The target is the catalytic domain, or part of it, of a peptidase S9 (prolyl oligopeptidase) family protein from Pseudomonadota. The site consists of a β-strand available for backbone pairing, the helices on either side of it, and nearby loops, including both ends of the chain.

Target sequence: MWGVSLGGYYAPRATAYERRIRACIALSGPFEWKEIWGTLPLLTREAFRVRSHCISEADALKNAASLSMKDAAVKIACPIFIVTGREDRLVPASHAERLAKAVSGPVELLIVEDGGHNANNRPYRYRSRTADWLAGQLGLPRI

The starting design is a 69-residue minibinder: SSDLVAVNFNGAVYIFDLTSMRIVRVIGSDREFARRLLEEIERLRDEGLFNRRLARIFIRILREYLRNS

Predicted complex (target, then binder):
Amino acid sequence: MWGVSLGGYYAPRATAYERRIRACIALSGPFEWKEIWGTLPLLTREAFRVRSHCISEADALKNAASLSMKDAAVKIACPIFIVTGREDRLVPASHAERLAKAVSGPVELLIVEDGGHNANNRPYRYRSRTADWLAGQLGLPRI
Amino acid sequence: SSDLVAVNFNGAVYIFDLTSMRIVRVIGSDREFARRLLEEIERLRDEGLFNRRLARIFIRILREYLRNS
Repeated sequence: MWGVSLGGYYAPRATAYERRIRACIALSGPFEWKEIWGTLPLLTREAFRVRSHCISEADALKNAASLSMKDAAVKIACPIFIVTGREDRLVPASHAERLAKAVSGPVELLIVEDGGHNANNRPYRYRSRTADWLAGQLGLPRI
Repeated sequence: SSDLVAVNFNGAVYIFDLTSMRIVRVIGSDREFARRLLEEIERLRDEGLFNRRLARIFIRILREYLRNS
């Protein structure tokens, strides 16, 4: 099973390479997977190992070290809304800040000051805002 | 023109196509995550915390996705 951190990486990565995407909402994804590997829960590392077809954890780390937004972030030209928690012990908020600085298009960054990983302990702080933002990108009424 | 939106929710990524009203790609999801996303959007809509027109669109798309076996 892929953890929550993986979605926060793959949403902006898909947006970098799929030009038909006109808006993206991303939660707490790592900018560099190798920097967070040691703090990931065991089940998350095992899920990565199985899905990447690695026999050993050392091989899984080697594959994870190739997962980086350093080359992809500049290709993100459409609007993106990035959410992270200030107190995220799994993926430090600096990863979201690095992504926000690196994208080419419009960016919104919401750091939930008392939020943990994906700000999941504070879902009402961001879900309404991201929905309103996305509706705005699509030209829908704010109500 | 481009009508895809990428939404990250609970460790999964959904690529919604708003022209066809379909999910065209899912990364890291199973039916459990999609069901939880649907329930969350319905709850937020009922509480007035989700744009109503966007909720209608996403609920329709997610219900159709969950109906497939």

The binder's first strand pairs with the target's backbone from Arg20 to Ile25. Its other strands face the target helix carrying Tyr10, while its helices meet the target's C-terminal helix and tail. All structures and binding effects here are predictions rather than measurements, and they may be mistaken. Each variant is built on the best design so far, called the template, and compared with it.

## Variant 1: V7R

The predicted effect of V7R is strongly negative. Val7, in the binder's first strand, sits just within reach of target Ile25 and Leu134. Arginine finds no stable partner, and the binder adopts a different pose. A long, charged side chain probably cannot be accommodated beside this hydrophobic patch.

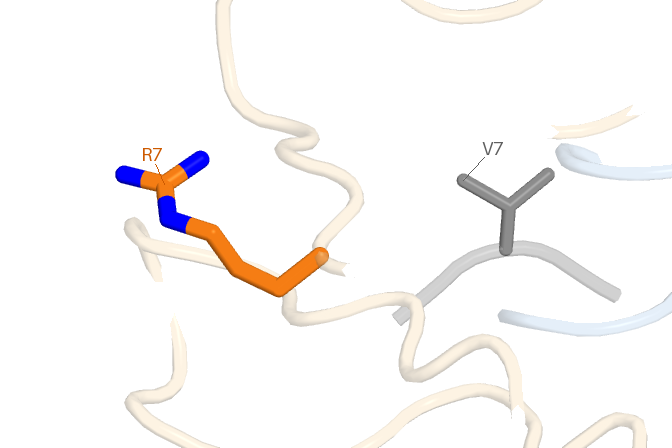
V7R with the old binder laid onto the new pose, the old side chain gray and the new one orange; target residues, blue in close-ups, are too distant to be drawn here. These views use one predicted model apiece and draw its polar contacts as dashes; only those that persist from model to model count as bonds in the text.

## Variant 2: D3I and F50D

With D3I and F50D, the design is expected to be a much weaker binder. Both are loop positions. Ile3 still touches target Arg22 but cannot form the aspartate's salt bridge, and Asp50 only grazes target Ala131, where the phenylalanine rested. Either loss could account for the result.

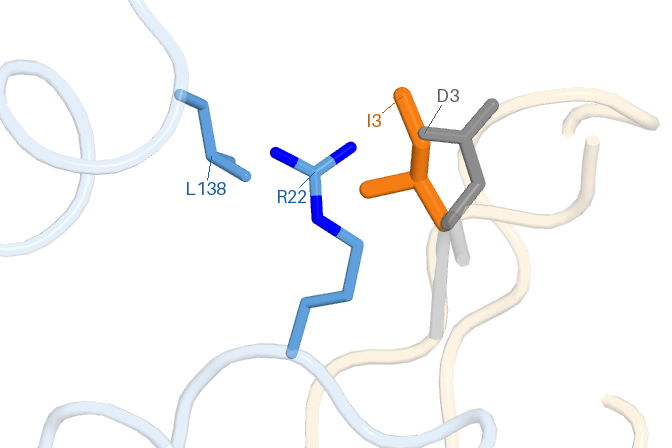
D3I with target Arg22 and Leu138.

## Variant 3: N8G and I41F

Combining N8G and I41F leaves predicted binding about unchanged, so the template stays. In the first strand, Gly8 gives up the asparagine's contacts with target Gly7, Gly8 and Ala26, though its backbone bonds to Ile25 and Leu27. In the first helix, Phe41 reaches target Ile25, which the isoleucine did not, and the pose shifts. A gain may be offsetting a loss.

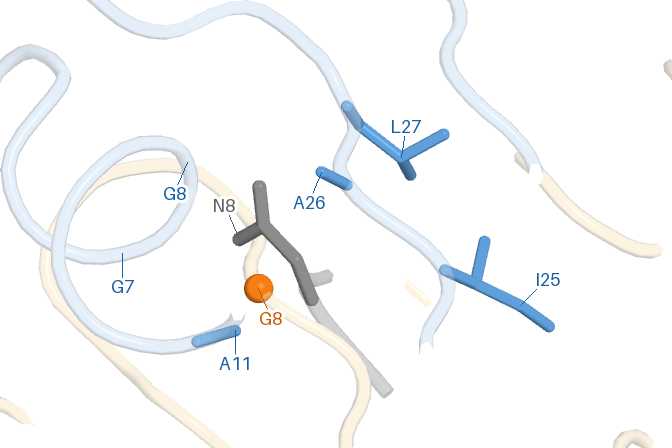
N8G with target Gly7, Gly8, Ile25, Ala26 and Leu27.

## Variant 4: F50N

F50N makes the design less likely to bind, by the model. This loop residue trades nonpolar contact with target Ala131 for a hydrogen bond to Asp132, while binder Leu44 and Glu47 lose hold of target Tyr124. The new polar bond apparently does not repay the loss of the ring.

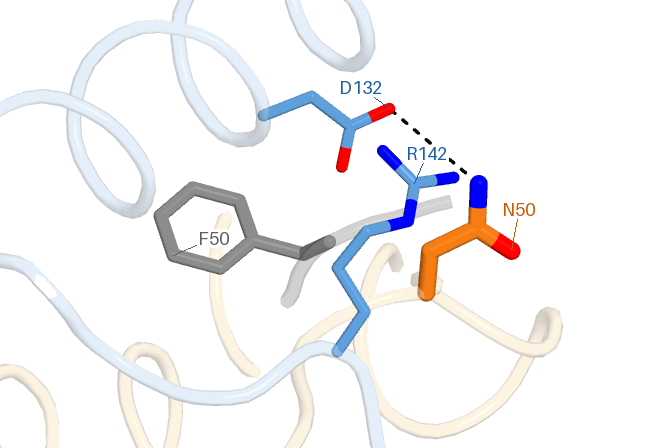
F50N with target Asp132 and Arg142, the old binder laid onto the new pose.

## Variant 5: N8V and F9G

The replacements N8V and F9G have a large negative predicted effect. In the template, Asn8 hydrogen-bonds to the target's backbone and Phe9 lies against target Arg127. The variant has no reliable pose, so its contacts cannot be read. Removing a polar side chain and adding a flexible glycine may unsettle the end of the pairing strand.

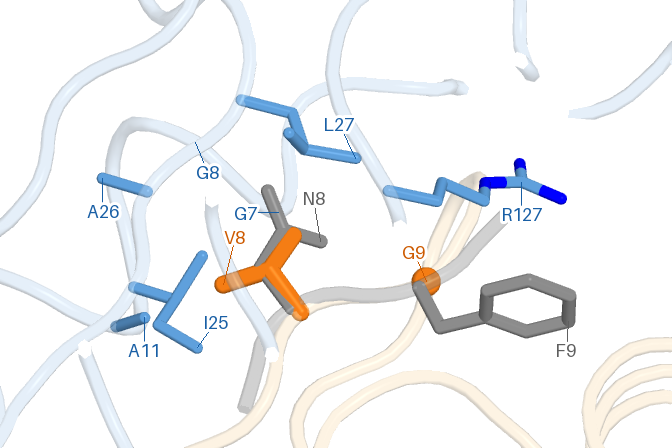
N8V and F9G with target Gly7, Gly8, Ile25, Leu27 and Arg127.

## Variant 6: V13S

V13S is expected to give a stronger binder, and it becomes the template. Val13, in the second strand, lay against target Gly7, Tyr10 and Ala11. Serine stays beside Gly7 and hydrogen-bonds to its backbone. Binder Val7 also settles against target Ile25, although Asn8 lets go of target Gly7 and Gly8. A small hydroxyl plausibly suits this spot because glycine leaves the target's backbone accessible.

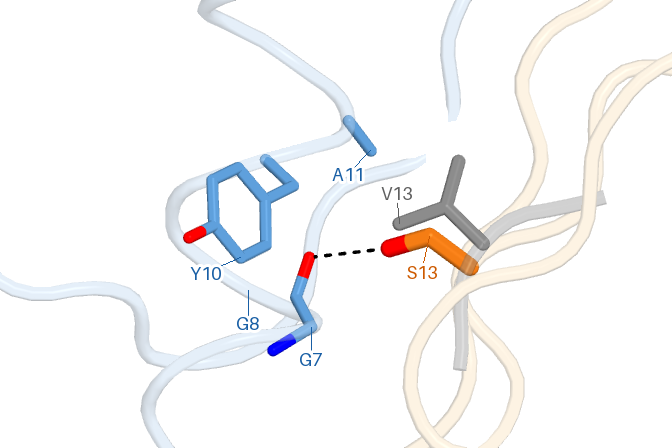
V13S with target Gly7, Gly8, Tyr10 and Ala11.

## Variant 7: N8G and G11D

By the model, the variant carrying N8G and G11D is far less likely to bind. Gly8 keeps the backbone pairing with target Ile25 but loses Ala26 and Leu27. Asp11, in the turn after the first strand, only brushes the target's N-terminal residues, much as glycine did. Nothing at that position appears to make up for the missing asparagine.

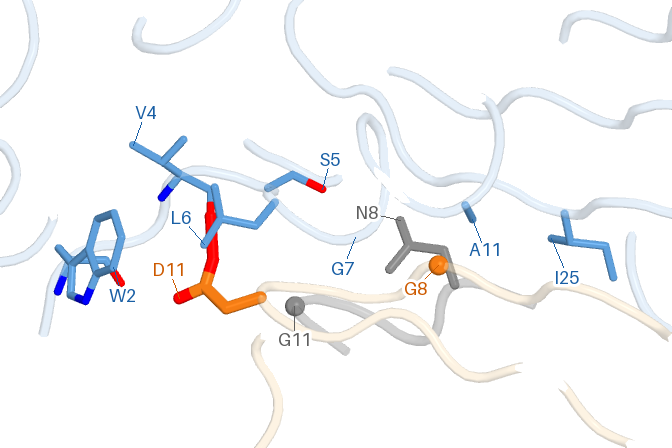
N8G and G11D with target Val4, Ser5, Leu6, Gly7 and Ile25.

## Variant 8: G28N

The predicted effect of G28N is about neutral, and it is not kept. Gly28, in the loop after the third strand, had no lasting target contact. Asparagine touches target Gly3 and hydrogen-bonds to its backbone. A bond so near the end of a chain may be worth little more than the bonds to water it replaces.

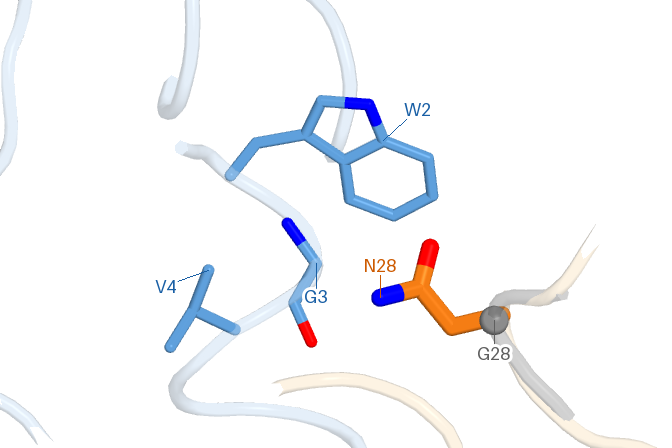
G28N with target Trp2, Gly3 and Val4.

## Variant 9: F9Y and R53I

Together, F9Y and R53I are expected to make a much weaker binder. Tyr9 lies against target Arg127 as phenylalanine did. Ile53, in the second helix, keeps target Leu140 and Pro141 and adds Ile143. These contacts do not explain the drop, though elsewhere binder Val7 leaves target Ile25 and binder Asn51 loses its bond to target Arg142.

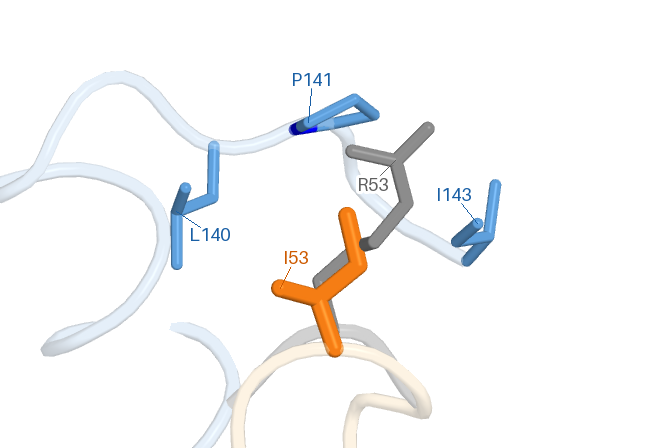
R53I with target Leu140, Pro141 and Ile143.

## Variant 10: L54M

L54M has a strongly negative predicted effect. Leu54, in the second helix, nestles among target Ala131, Leu134 and Leu140. Methionine keeps Ala131 and Leu134 but exchanges Leu140 for Ala135 and Leu138. Around it, binder Phe58 loses target Leu134, and binder Asn51 moves off target Ala135 and Arg142. Leucine's branched shape seems to matter here, beyond its hydrophobicity.

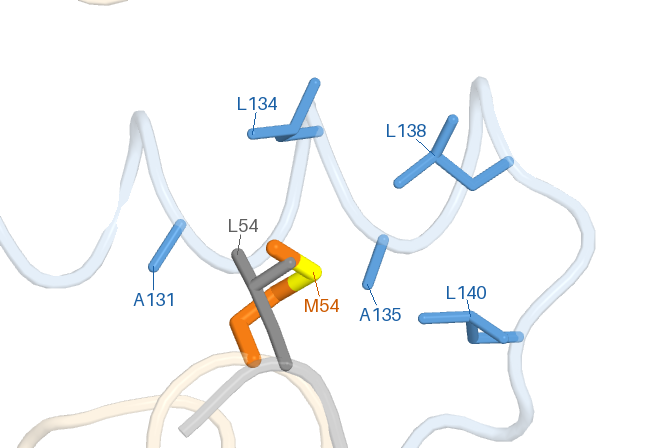
L54M with target Ala131, Leu134, Ala135, Leu138 and Leu140.

## Variant 11: I27R and L49K

With I27R and L49K, the design is about as likely to bind as the template, by the model, and neither is carried forward. Arg27, in the third strand, preserves the contact with target Tyr10, perhaps through its aliphatic stem. Lys49, in the loop between the helices, loses the leucine's contact with target Tyr124 and its backbone bond to Ser128. Gains elsewhere, including a backbone bond from binder Arg52 to target Ile143, may compensate.

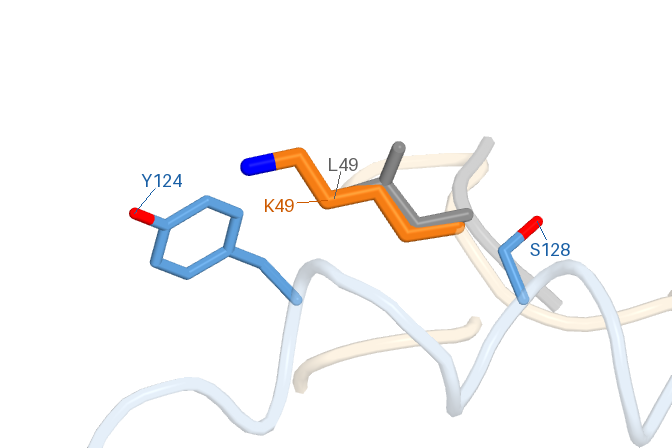
L49K with target Tyr124 and Ser128.

## Variant 12: N8G and G28N

Pairing N8G with G28N is expected to yield a far weaker binder. Asn28 gains contact with target Tyr10 and a hydrogen bond to target Arg51, but Gly8 again loses target Ala26 and Leu27. Binder Leu4 also loses its backbone bond to target Arg20. Since G28N alone is neutral on this template, N8G is the likelier cause.

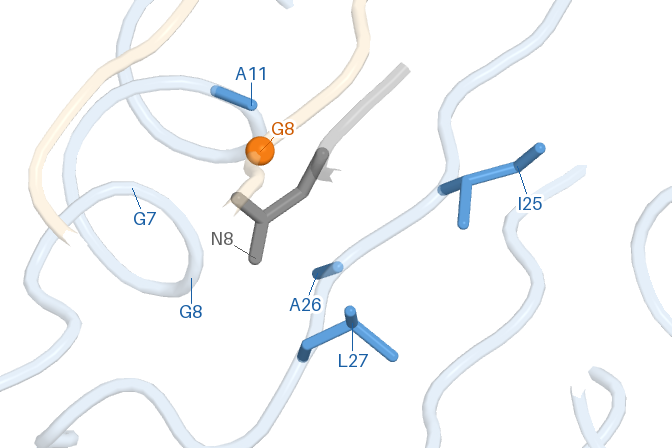
N8G with target Gly7, Gly8, Ile25, Ala26 and Leu27.

## Variant 13: G11D and G28N

The predicted effect of G11D with G28N is positive, and both join V13S in the template. Where Gly11 only skimmed the target, Asp11 forms a backbone bond with Gly7 and hydrogen bonds to His117 and Asn118. Asn28 bonds to the backbone of target Ser5, and binder Asn8 gains a bond to that of target Gly7.

A carboxylate is a good acceptor for such polar neighbours. Because G28N alone changes little, Asp11 appears necessary for the gain, but whether it is sufficient is untested. It makes none of these bonds alongside N8G in variant 7, which suggests that Asn8 helps position the turn.

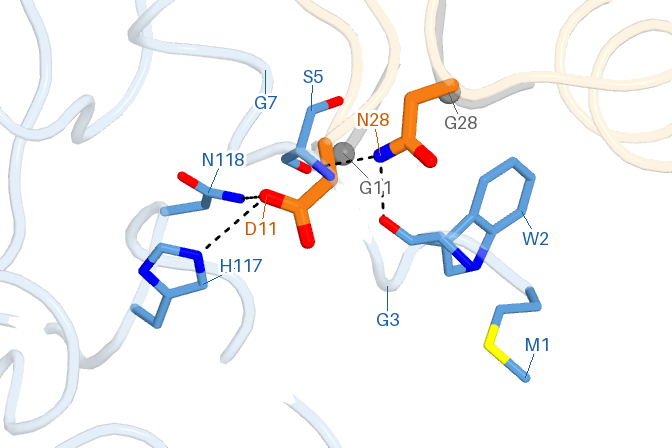
G11D and G28N with target Ser5, Gly7, His117 and Asn118.

## Variant 14: N8G

On its own, N8G leaves the design much less likely to bind, by the model. Backbone pairing with target Ile25 survives, but the hydrogen bonds to Gly7 and Leu27 and the packing against Ala26 and Leu27 disappear. At the strand's other end, binder Leu4 loses its bond to target Arg20. This isolates the value of Asn8, which seems to tie the target's strand and neighbouring helix to the binder. In variant 3, Phe41 and the shifted pose may have covered for its absence.

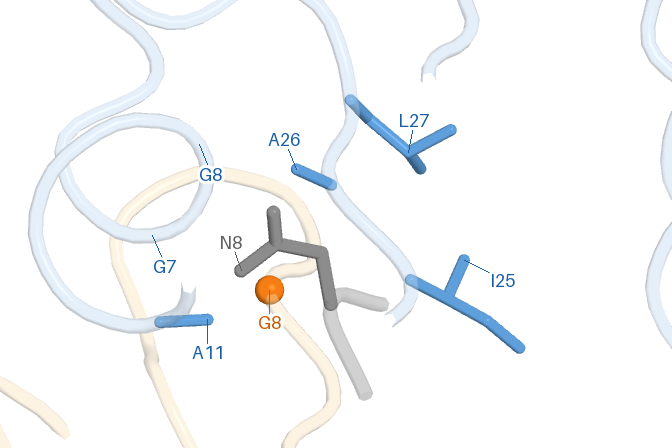
N8G with target Gly7, Ala11, Ile25, Ala26 and Leu27.

## Variant 15: V5R and L49K

A much weaker binder is expected from V5R with L49K. In the template, Val5 of the first strand touches target Leu134, and the Leu49 backbone bonds to target Ser128. The variant cannot be placed with confidence. L49K is tolerated in variant 11, albeit in another background, so suspicion falls on putting arginine's charge against a hydrophobic surface.

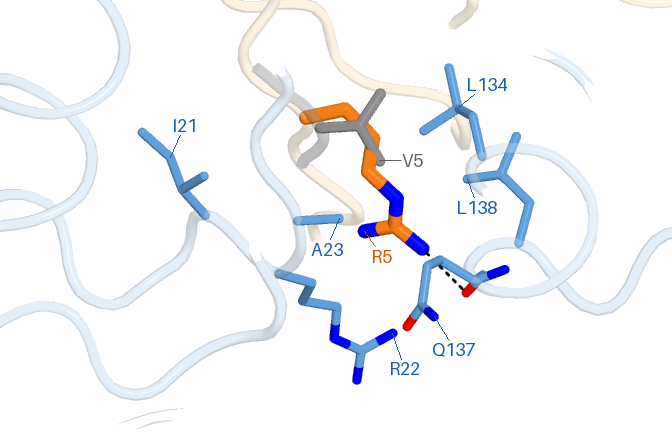
V5R with target Ala23, Leu134, Gln137 and Leu138.

## Variant 16: N8G and E32R

For N8G with E32R, the predicted effect is strongly negative. Position 32, in the first helix, has no steady target partner with either charge, and Gly8 retains only its backbone pairing with target Ile25. The result resembles N8G alone, with no sign of rescue by the arginine.

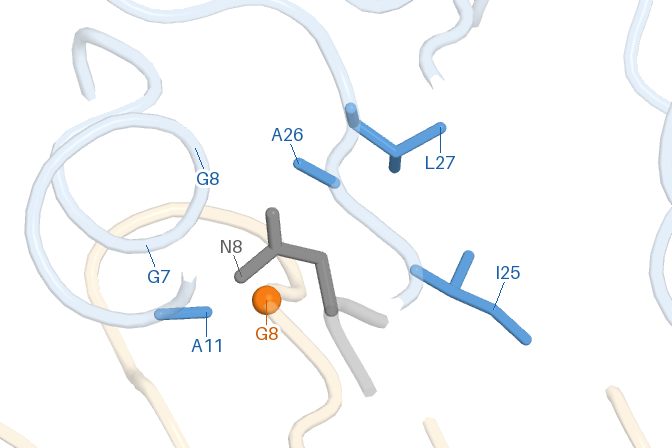
N8G with target Gly7, Gly8, Ile25, Ala26 and Leu27.

## Variant 17: N10E and F58I

The model makes binding far less likely with N10E and F58I. In the turn, Glu10 keeps a backbone bond to target Asn118 but loses the asparagine's hydrogen bond to Arg127, and no salt bridge replaces it despite the opposite charges. In the second helix, the shorter Ile58 fails to reach target Leu134, and binder Ile57 loses target Leu140. The two replacements' contributions cannot be separated.

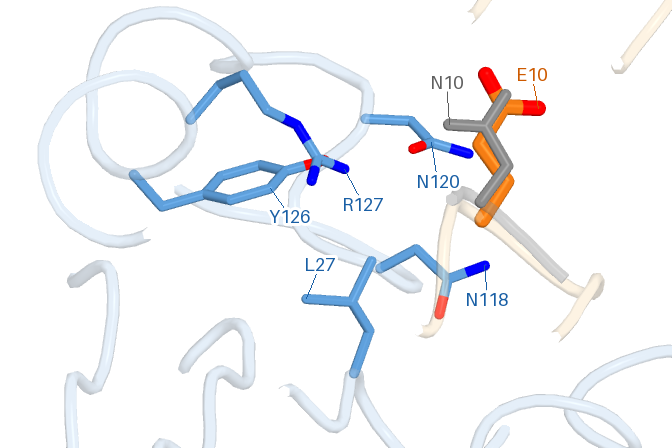
N10E with target Asn118, Asn120 and Arg127.

## Variant 18: V7I and A12G

V7I with A12G is expected to be a much weaker binder. Ile7 leans on target Leu134 instead of Ile25, while position 12, in the second strand, has no stable target contact before or after. Binder Asp11 loses its bonds to target His117 and Asn118. Extra bulk at position 7 or extra flexibility at position 12 could be displacing the turn.

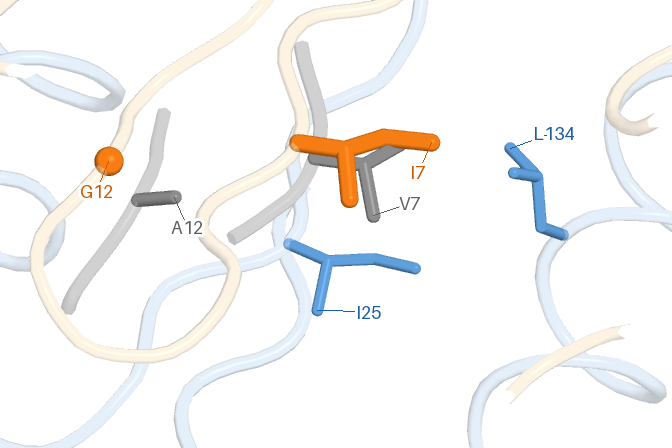
V7I and A12G with target Ile25 and Leu134.

## The final design and what the target wants

The best design is variant 13, which carries G11D, V13S and G28N. It is expected to be a much stronger binder than the start, and its interface is predicted with confidence.

Final sequence: SSDLVAVNFNDASYIFDLTSMRIVRVINSDREFARRLLEEIERLRDEGLFNRRLARIFIRILREYLRNS

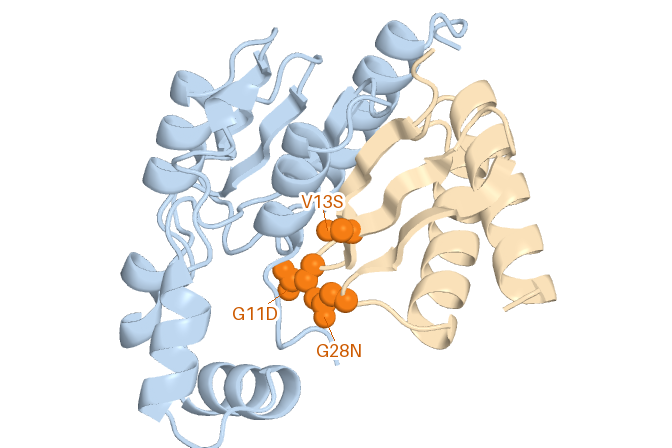
The whole final complex, with the target pale blue, the binder pale orange and the side chains that differ from the start as orange spheres.

The predictions favor a binder whose first strand, from Leu4 to Asn8, pairs with the target's backbone. Compact valines suit positions 5 and 7, facing target Leu134 and Ile25, and asparagine suits position 8, where it bonds to target Gly7 and Leu27. Just beyond, they favor short polar side chains: Ser13 against the backbone of target Gly7, and Asp11 by target His117 and Asn118, accompanied by Asn28.

Along the target's C-terminal helix, they favor closely fitted hydrophobic residues, namely Phe50, Leu54 and probably Phe58. The bonds from binder Asp3 to target Arg22 and from binder Asn10 to target Arg127 also look worth keeping, though the evidence comes only from paired replacements.

The predictions argue against arginine on the first strand's hydrophobic face, small polar residues at position 50, methionine at position 54, and removing the Asn8 side chain without compensation. Even a conservative replacement, or one that adds a contact, can lower predicted binding, so each needs judging by what happens across the whole interface.